The binder covered a mostly helical patch on a cyclic nucleotide-binding domain-containing protein from Bacillales. Leucines and a proline gave this surface a nonpolar stretch, with glutamates set among them, and the neighbouring strands and loops added a rim of charged and polar groups.

Target sequence: MKESPPPATNNTTRSTRWAKRGADMDSIWESAYARLQQIAPIPENEWEAFRKLCSIQTVAKNAHWVRENEPVDAIAFCAKGLFRLYYATPDGGEFNKSFCSAHDFVASYGALLAGSPSHFSIQALADSLLLTVRYSDFRALYDRHPCWERLGRILVEQLYMKKELREREFLLLSAEARYLKFLERYGPLETLIPQYHVASYLGITPVALSRIRRKLT

The starting design was a minibinder of 68 residues: SKKDQKKALKKVKKSFKKKKAAKKAGDSLGTAKNNLKYWKDFEQYAKEVGDEDEADDVALEFIEAFKQ

The two are predicted to dock like this:
Amino acid sequence: MKESPPPATNNTTRSTRWAKRGADMDSIWESAYARLQQIAPIPENEWEAFRKLCSIQTVAKNAHWVRENEPVDAIAFCAKGLFRLYYATPDGGEFNKSFCSAHDFVASYGALLAGSPSHFSIQALADSLLLTVRYSDFRALYDRHPCWERLGRILVEQLYMKKELREREFLLLSAEARYLKFLERYGPLETLIPQYHVASYLGITPVALSRIRRKLT
Amino acid sequence: SKKDQKKALKKVKKSFKKKKAAKKAGDSLGTAKNNLKYWKDFEQYAKEVGDEDEADDVALEFIEAFKQ
Repeated sequence: MKESPPPATNNTTRSTRWAKRGADMDSIWESAYARLQQIAPIPENEWEAFRKLCSIQTVAKNAHWVRENEPVDAIAFCAKGLFRLYYATPDGGEFNKSFCSAHDFVASYGALLAGSPSHFSIQALADSLLLTVRYSDFRALYDRHPCWERLGRILVEQLYMKKELREREFLLLSAEARYLKFLERYGPLETLIPQYHVASYLGITPVALSRIRRKLT
Repeated sequence: SKKDQKKALKKVKKSFKKKKAAKKAGDSLGTAKNNLKYWKDFEQYAKEVGDEDEADDVALEFIEAFKQ
């Protein structure tokens, strides 16, 4: 009979902007496969099974993929774009925990593991495109082929290292040294990220960041 | 003009290349200085382009290239 049902509303909301870039979904899928293959070997038939579980979701600049206190059920691969992950306080303060861009995995992973609403928001800072998969569907792949558990383990190990490095930087480094580490990791993002988002990520005021930047020039 | 855009983009590519080279050499200060130059050059490029979406797309390409 007919193939699987069409993706939900993703195709009807897809911007002509992506069509103008000349990129097509075949190229996006090939790039995603190549990226996952850099992490763990994935047989082509396993990749096709994973791909069939995925949905394509566009997130317009400034829109949220995940909102604090809302339920979550998916993980994503960022095919294009830029996101910030941030906590908000009741008085409206925002604290950027992380940034994600093309070829990064994006999720409120702690909430998925705990079965709880998300403790933070995930917001696009540029027009973005995600390949999303329901977490339960991804976990079911673990019983299908060992490559998925291997991939999952390595991704969590990489996440652990990222979190450990950030914690150590906060505990041991000056604000200037933390900015230098930020530039090594995220430097080009400054063209898309306002200075106050960088200051928030570094745990300093925008004035303090301005002083540090002036000193380096 | 299109000539001005190409000239500005050439400066962006030059400072980006220097930043990447400094990163590979483990030169943290050099990485930071060339990143600030890249930022300045990119802001000028974005001004010449005028189209925010086009400038964003180019910025995203450099962001991806830097991760490697």

All structures and binding outcomes described here came from computed predictions of the interface, and none was checked by experiment.

At the start, the binder's second helix lay along target Leu183, Glu184, Pro188, Glu190 and Thr191, and also reached Leu216 and Thr217. Its third helix presented Ala59, Leu60, Ile63 and Phe66 to the area around target Pro188 and Leu192. Salt bridges flanked that nonpolar row: binder Glu52 and Asp56 paired with target Lys61, binder Asp57 with target Arg17 and Arg21, and binder Lys67 with target Asp104. Each round changed the current lead, meaning the best design up to that point, and was judged against it.

Round 1 made the change Phe66Trp in the third helix, and the design was predicted to bind far better. The phenylalanine had rested against target Glu184 and Pro188. Tryptophan kept both, extended over Gly187 and formed a hydrogen bond to the Glu184 backbone. Its broader ring, which carries a hydrogen bond donor, probably suited this exposed stretch of main chain, even though binder Lys19 and Lys23 lost their own bonds to the target backbone. This design became the current lead.

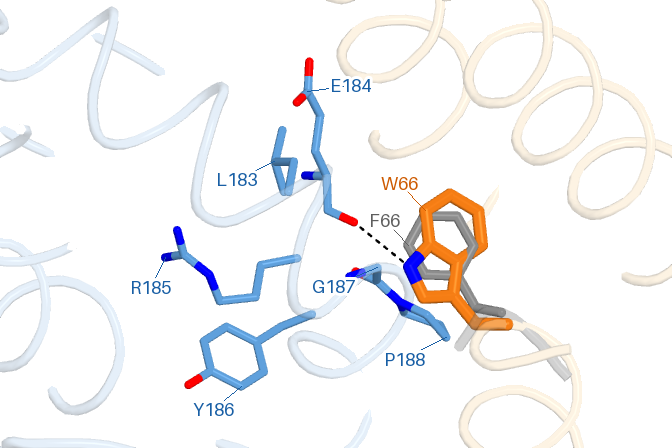
Phe66Trp beside target Glu184, Gly187 and Pro188, with the old side chain in gray, the new one in orange and target residues in blue. Throughout, dashed lines are the polar contacts of just the one model drawn; the discussion ignores those that don't recur across predictions.

Round 2 combined Leu36Ala, Phe42Ile and Glu52Trp, a set predicted to be very damaging. The shorter Ala36 still met target Thr217 but fell short of Leu216, while binder Ile42 stayed on target Thr191. Binder Trp52 gave up the salt bridge to target Lys61 and found no stable partner. Losing either the charge pair or the leucine contact could have mattered, but their effects could not be separated. None of the changes was kept.

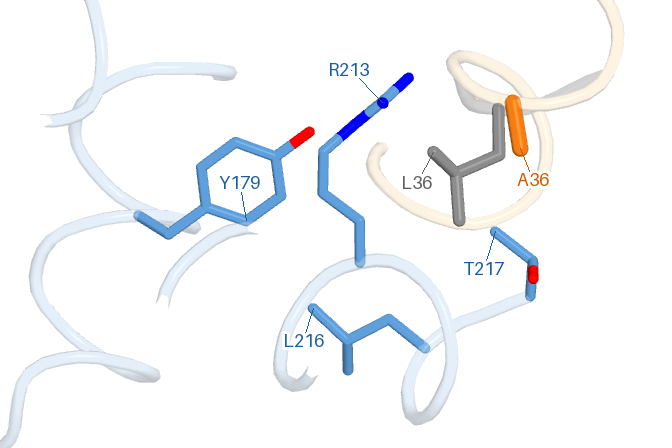
Leu36Ala near target Tyr179, Arg213, Leu216 and Thr217.

Tyr38Phe and Trp39Arg, tried together in round 3, were predicted to be harmless but no improvement. Phe38 covered target Pro188 and Thr191 as the tyrosine had, suggesting that the hydroxyl was dispensable. Binder Arg39 lost the hydrogen bond to the backbone of target Glu190, reached Gln195 and brought its positive charge close to Arg213. Gains and losses may have cancelled, and the current lead stood.

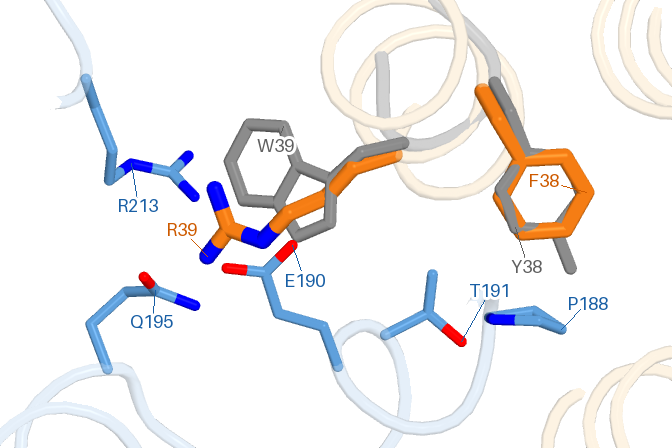
Tyr38Phe and Trp39Arg with target Pro188, Glu190, Thr191, Gln195 and Arg213.

In round 4, Leu60Asn was predicted to be severely harmful. The leucine, midway along the third helix, had nestled among target Gly81, Ala126 and Leu192. With asparagine the binder could not be placed reliably, so no new contacts could be read. A polar amide was plausibly a poor match for that nonpolar spot, and the change was dropped.

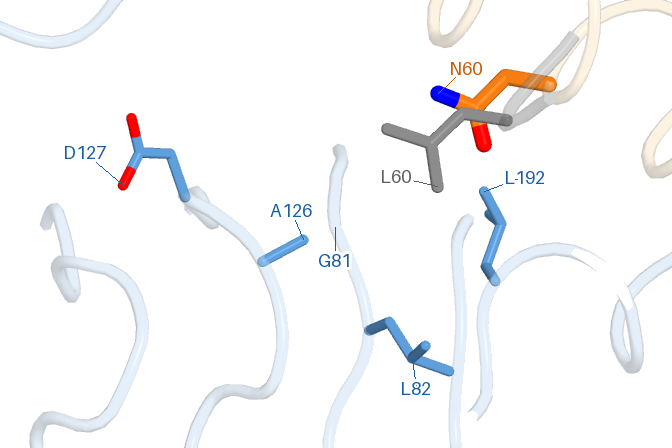
Leu60Asn among target Gly81, Ala126 and Leu192.

Round 5 tried Leu60Ile at the same site, and this variant was predicted to bind much worse. Isoleucine held on to target Gly81 but lost Ala126 and Leu192. Since it matches leucine in size and is similarly nonpolar, the difference probably lay in shape, with leucine branching farther from the backbone and spanning the site. Leu60 stayed.

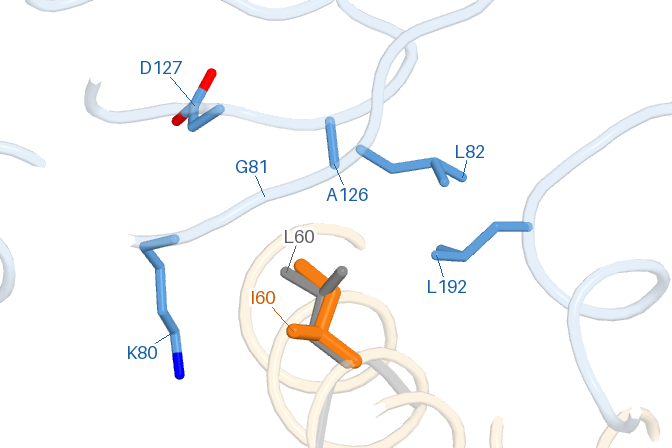
Leu60Ile with target Lys80, Gly81, Ala126 and Leu192.

Round 6 brought together Tyr38Phe, Trp39Arg and Trp66Phe, and the result was predicted to bind worse. Binder positions 38 and 39 made the same contacts as in round 3, while Phe66 lay against target Tyr186, Gly187 and Pro188 without the hydrogen bond to Glu184. Because the first two changes had been neutral as a pair, the decline pointed to the removal of Trp66. The current lead was retained.

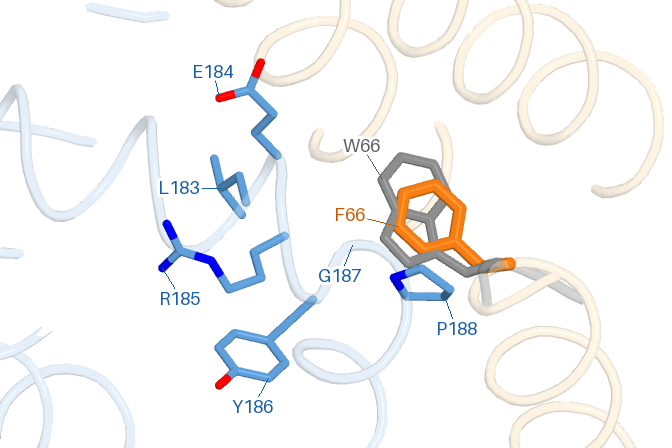
Trp66Phe against target Glu184, Tyr186, Gly187 and Pro188.

The pairing of Ser28Asn and Asp57Asn in round 7 was predicted to be highly damaging. Ser28, in the second helix, had formed a hydrogen bond with target Glu184, whereas asparagine only grazed that residue and Leu180. Neutralising binder Asp57 removed its salt bridges to target Arg17 and Arg21, leaving a faint contact with Lys80. Both changes erased polar interactions, so either might have been responsible, and both were discarded.

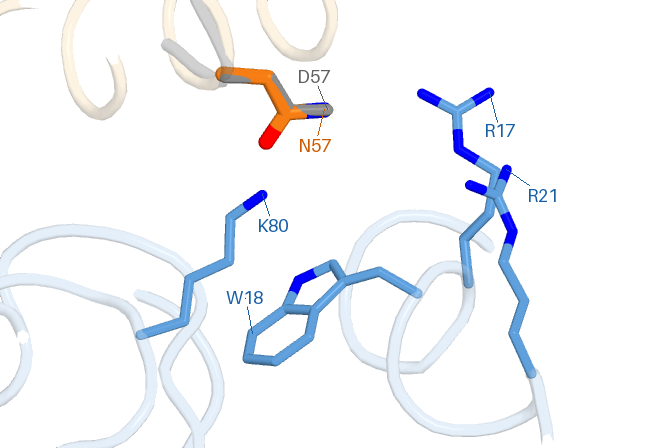
Asp57Asn near target Arg17, Trp18, Arg21 and Lys80.

Round 8 introduced Trp39Met and Asp53Gln, which together were predicted to be helpful. Binder Asp53 had touched target Arg17 and formed a salt bridge with it, but also sat near the like charge of Asp127. Glutamine traded these for a hydrogen bond to target Asp127, and binder Asp57 shifted a salt bridge from target Arg21 to Lys80. Binder Met39 lay against target Glu190 and Arg213 without the tryptophan's hydrogen bond. Relief of charge repulsion was a reasonable explanation, although neither change was tested alone. Both entered the current lead.

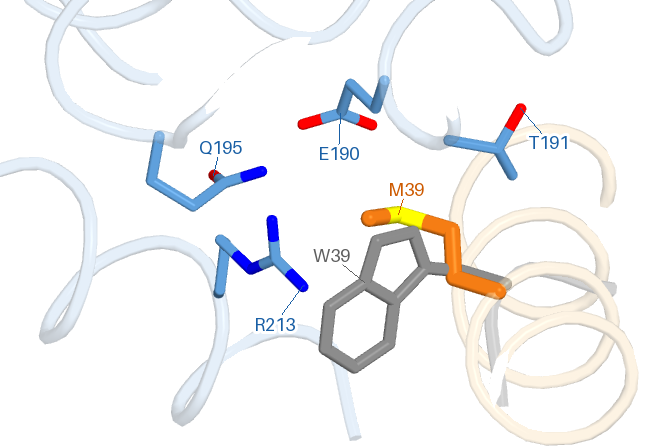
Trp39Met beside target Glu190, Thr191, Gln195 and Arg213.

With Glu54Asp, in round 9, the design was predicted to bind far worse. Neither side chain at this third-helix position made lasting contact with the target. Elsewhere, binder Met39 parted from target Arg213, and binder Trp66 lost its hydrogen bond to target Glu184. The contacts did not explain how so small a change produced these distant effects. Glu54 was kept.

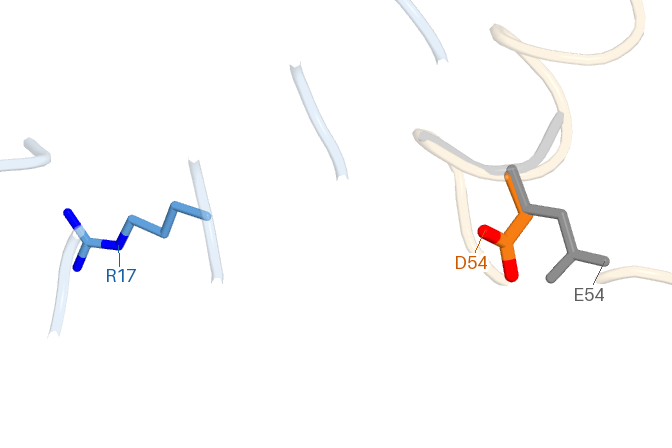
Glu54Asp shown with target Arg17.

Round 10 enlarged two second-helix residues through Ala32Met and Leu36Phe, a combination predicted to be very harmful. Ala32 had only brushed target Leu180, Leu183 and Leu216, and methionine pressed against all of them. Binder Phe36 kept the leucine's partners, target Leu216 and Thr217, while binder Met39 lost touch with target Arg213. The added bulk may have disturbed how the helix sat, and neither change was adopted.

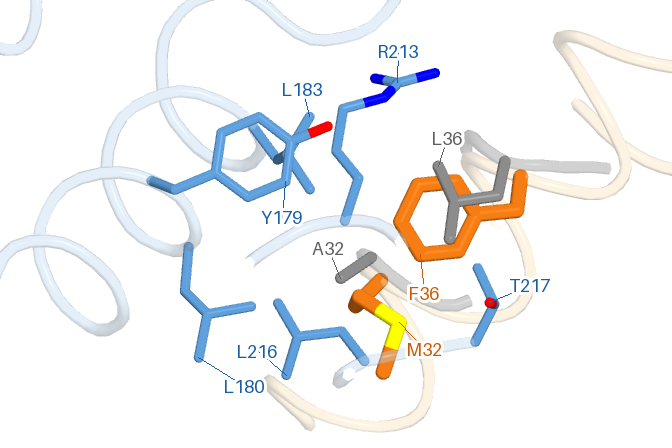
Ala32Met and Leu36Phe facing target Leu180, Leu183, Leu216 and Thr217.

In round 11, Tyr38Arg with Glu64Phe was predicted to be strongly damaging. Arg38 remained on target Pro188 but let go of Thr191. Binder Glu64 had leaned on target His103, whereas phenylalanine merely skimmed it and nearby Ser31, Ala79 and Ala102. The hydrogen bonds from binder Asn35 to target Glu190 and from binder Trp66 to target Glu184 also disappeared, as did the salt bridge to target Lys80. Removing the ring at position 38 was one possible cause, though it was not isolated. The pair was set aside.

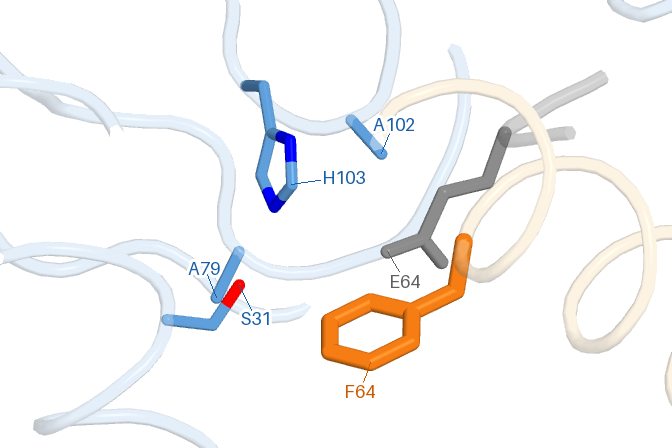
Glu64Phe near target Ser31, Ala79, Ala102 and His103.

Round 12 tested Ala32Ile and Ala59Ser, giving a design predicted to bind much worse. Ile32 engaged target Leu180, Leu183 and Glu184, and binder Ser59 added a hydrogen bond to target Thr191 while staying on Leu192. Against that, binder Asn35, Met39 and Asp57 lost their respective contacts with target Leu183, Arg213 and Lys80. The local gains seemed to come at the expense of the wider fit, and both alanines remained.

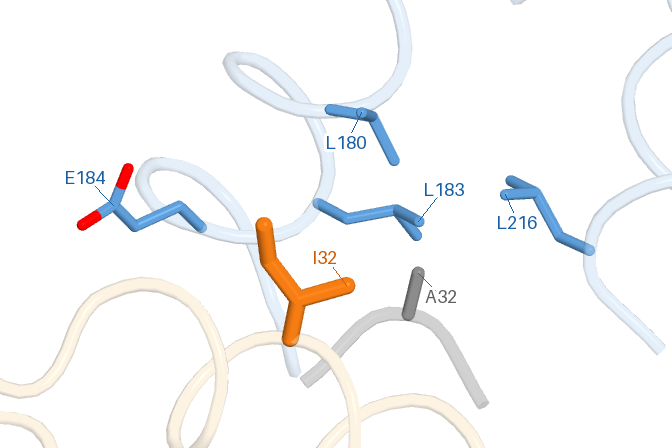
Ala32Ile with target Leu180, Leu183, Glu184 and Leu216.

Glu64Leu, the sole change in round 13, was predicted to be tolerated, with binding about level. Leucine touched target Ala102 as well as the glutamate's partner His103, and binder Phe16 came against target Pro188. A negative charge therefore appeared unnecessary at this position, but the extra nonpolar contact brought no clear benefit. The current lead kept Glu64.

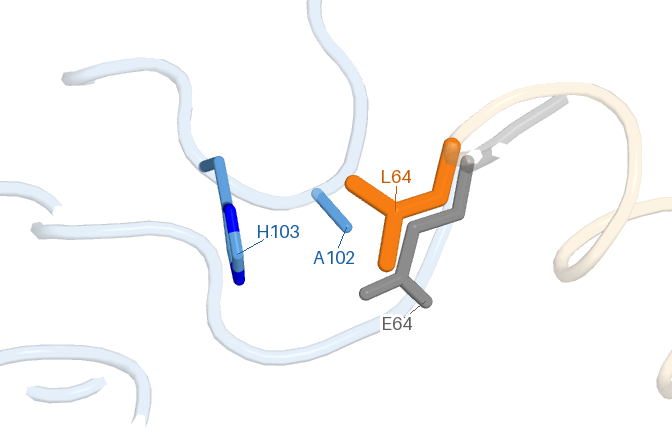
Glu64Leu beside target Ala102 and His103.

Round 14 made the change Thr31Ile in the second helix, which was predicted to be advantageous. In the current lead, the threonine had no persistent contact with the target. Isoleucine settled against target Leu183 and Glu184, probably because replacing the hydroxyl with a longer hydrocarbon branch closed a gap beside the leucine. Ile31 was carried forward.

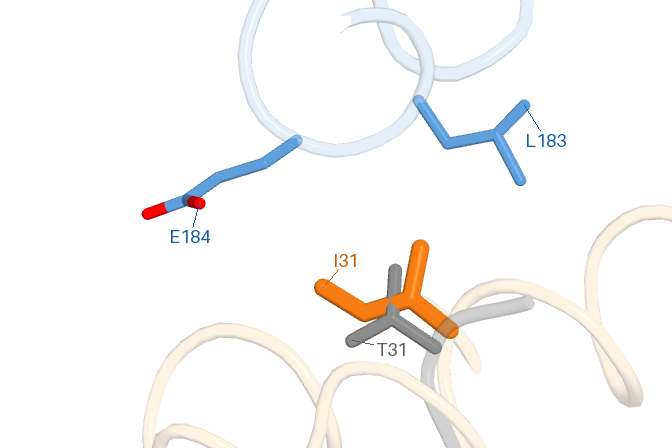
Thr31Ile next to target Leu183 and Glu184.

Leu36Ser, Tyr38Phe and Ile63Ala came together in round 15, and the design was predicted to bind better. Ser36 preserved the contact with target Thr217, and Phe38 those with target Pro188 and Thr191. Binder Ala63 retained target Leu189 but withdrew from Pro188 and Leu192. Around these sites, binder Phe62 gained target Pro188, binder Met39 gained target Thr191, and binder Leu60 exchanged target Ala126 for Lys80. Smaller side chains may have let their neighbours settle in, though no single change could take the credit. All three passed into the current lead.

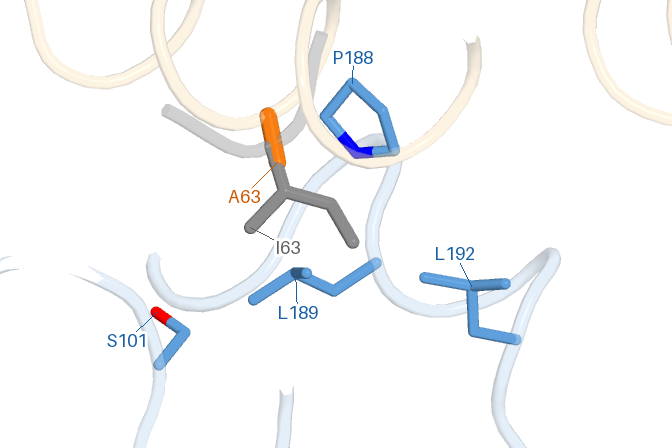
Ile63Ala among target Ser101, Pro188, Leu189 and Leu192.

Round 16 paired Met39Lys with Trp66Tyr and was predicted to be harmful. Lys39 kept target Thr191, lost Glu190 and placed a positive charge near Arg213. Binder Tyr66 preserved the tryptophan's contacts and added target Tyr186 and a hydrogen bond to the Leu183 backbone. Repulsion may have contributed, but arginine at position 39 had been tolerated in round 3, so the contacts left the cause unsettled. Met39 and Trp66 stayed.

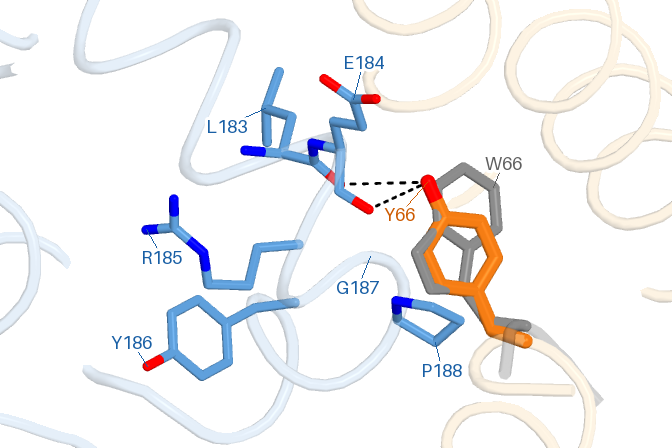
Trp66Tyr against target Leu183, Glu184, Tyr186, Gly187 and Pro188.

In round 17, Ala32Met and Asn35Val were predicted to be severely damaging. Ala32 had rested on target Leu216, and methionine spread to Tyr179, Leu180 and Leu183 as well. Binder Val35 still met target Leu183 but could not replace the asparagine's hydrogen bond to Glu190. Crowding at position 32, the missing bond or both might have accounted for the result, and the current lead was unchanged.

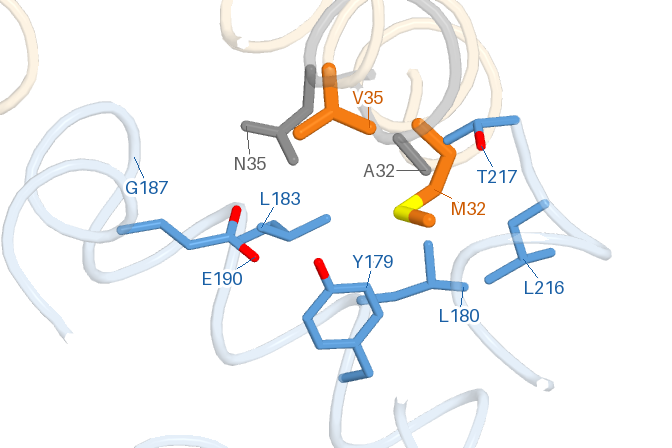
Ala32Met and Asn35Val with target Tyr179, Leu180, Leu183, Glu190 and Leu216.

The best design overall was the one from round 15, which was predicted to bind far better than the start and had a confidently modelled interface. It carried Thr31Ile, Leu36Ser, Tyr38Phe, Trp39Met, Asp53Gln, Ile63Ala and Phe66Trp.

Final sequence: SKKDQKKALKKVKKSFKKKKAAKKAGDSLGIAKNNSKFMKDFEQYAKEVGDEQEADDVALEFAEAWKQ

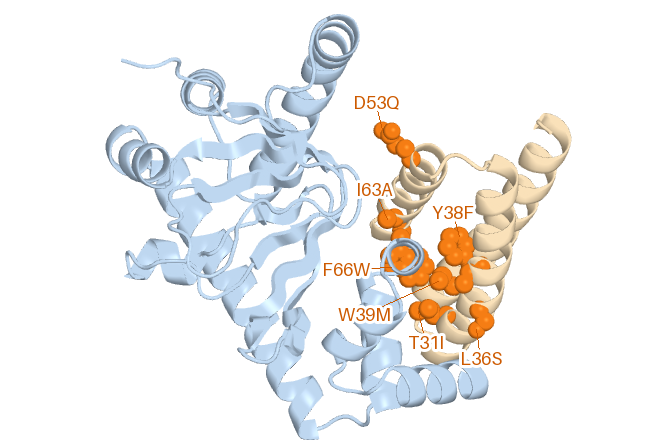
The whole final complex, with the target in pale blue, the binder in pale orange and the side chains that differ from the start as orange spheres.

The predictions favored a binder that covered the target from Leu183 to Leu192 with nonpolar side chains of well-matched shape. The clearest preferences came from single changes. Tryptophan at binder position 66 lay over target Gly187 and Pro188 and bonded to the Glu184 backbone, isoleucine at position 31 met target Leu183, and leucine at position 60 spanned target Gly81 and Leu192. Aromatic rings at binder positions 38, 42 and 62 and methionine at 39 completed the cover around target Pro188 and Thr191. Small residues suited binder positions 36 and 63, at least in combination, and position 64 accepted glutamate or leucine.

Around that core, the favored design matched the target's polar groups. Binder Ser28, Asn35 and Gln53 formed hydrogen bonds with target Glu184, Glu190 and Asp127, respectively. Acids at binder positions 52, 56 and 57 paired with target Lys61 and Lys80, and binder Lys67 paired with target Asp104, although none of these links was tested alone.

The predictions argued against asparagine or isoleucine at binder position 60 and, for unclear reasons, aspartate at 54. With less certainty, because the changes came in combinations, they also argued against enlarging binder Ala32 or removing the polar interactions of Ser28, Asn35, Glu52 and Asp57. Designs that gained contact at one site while loosening established contacts elsewhere were often predicted to bind worse.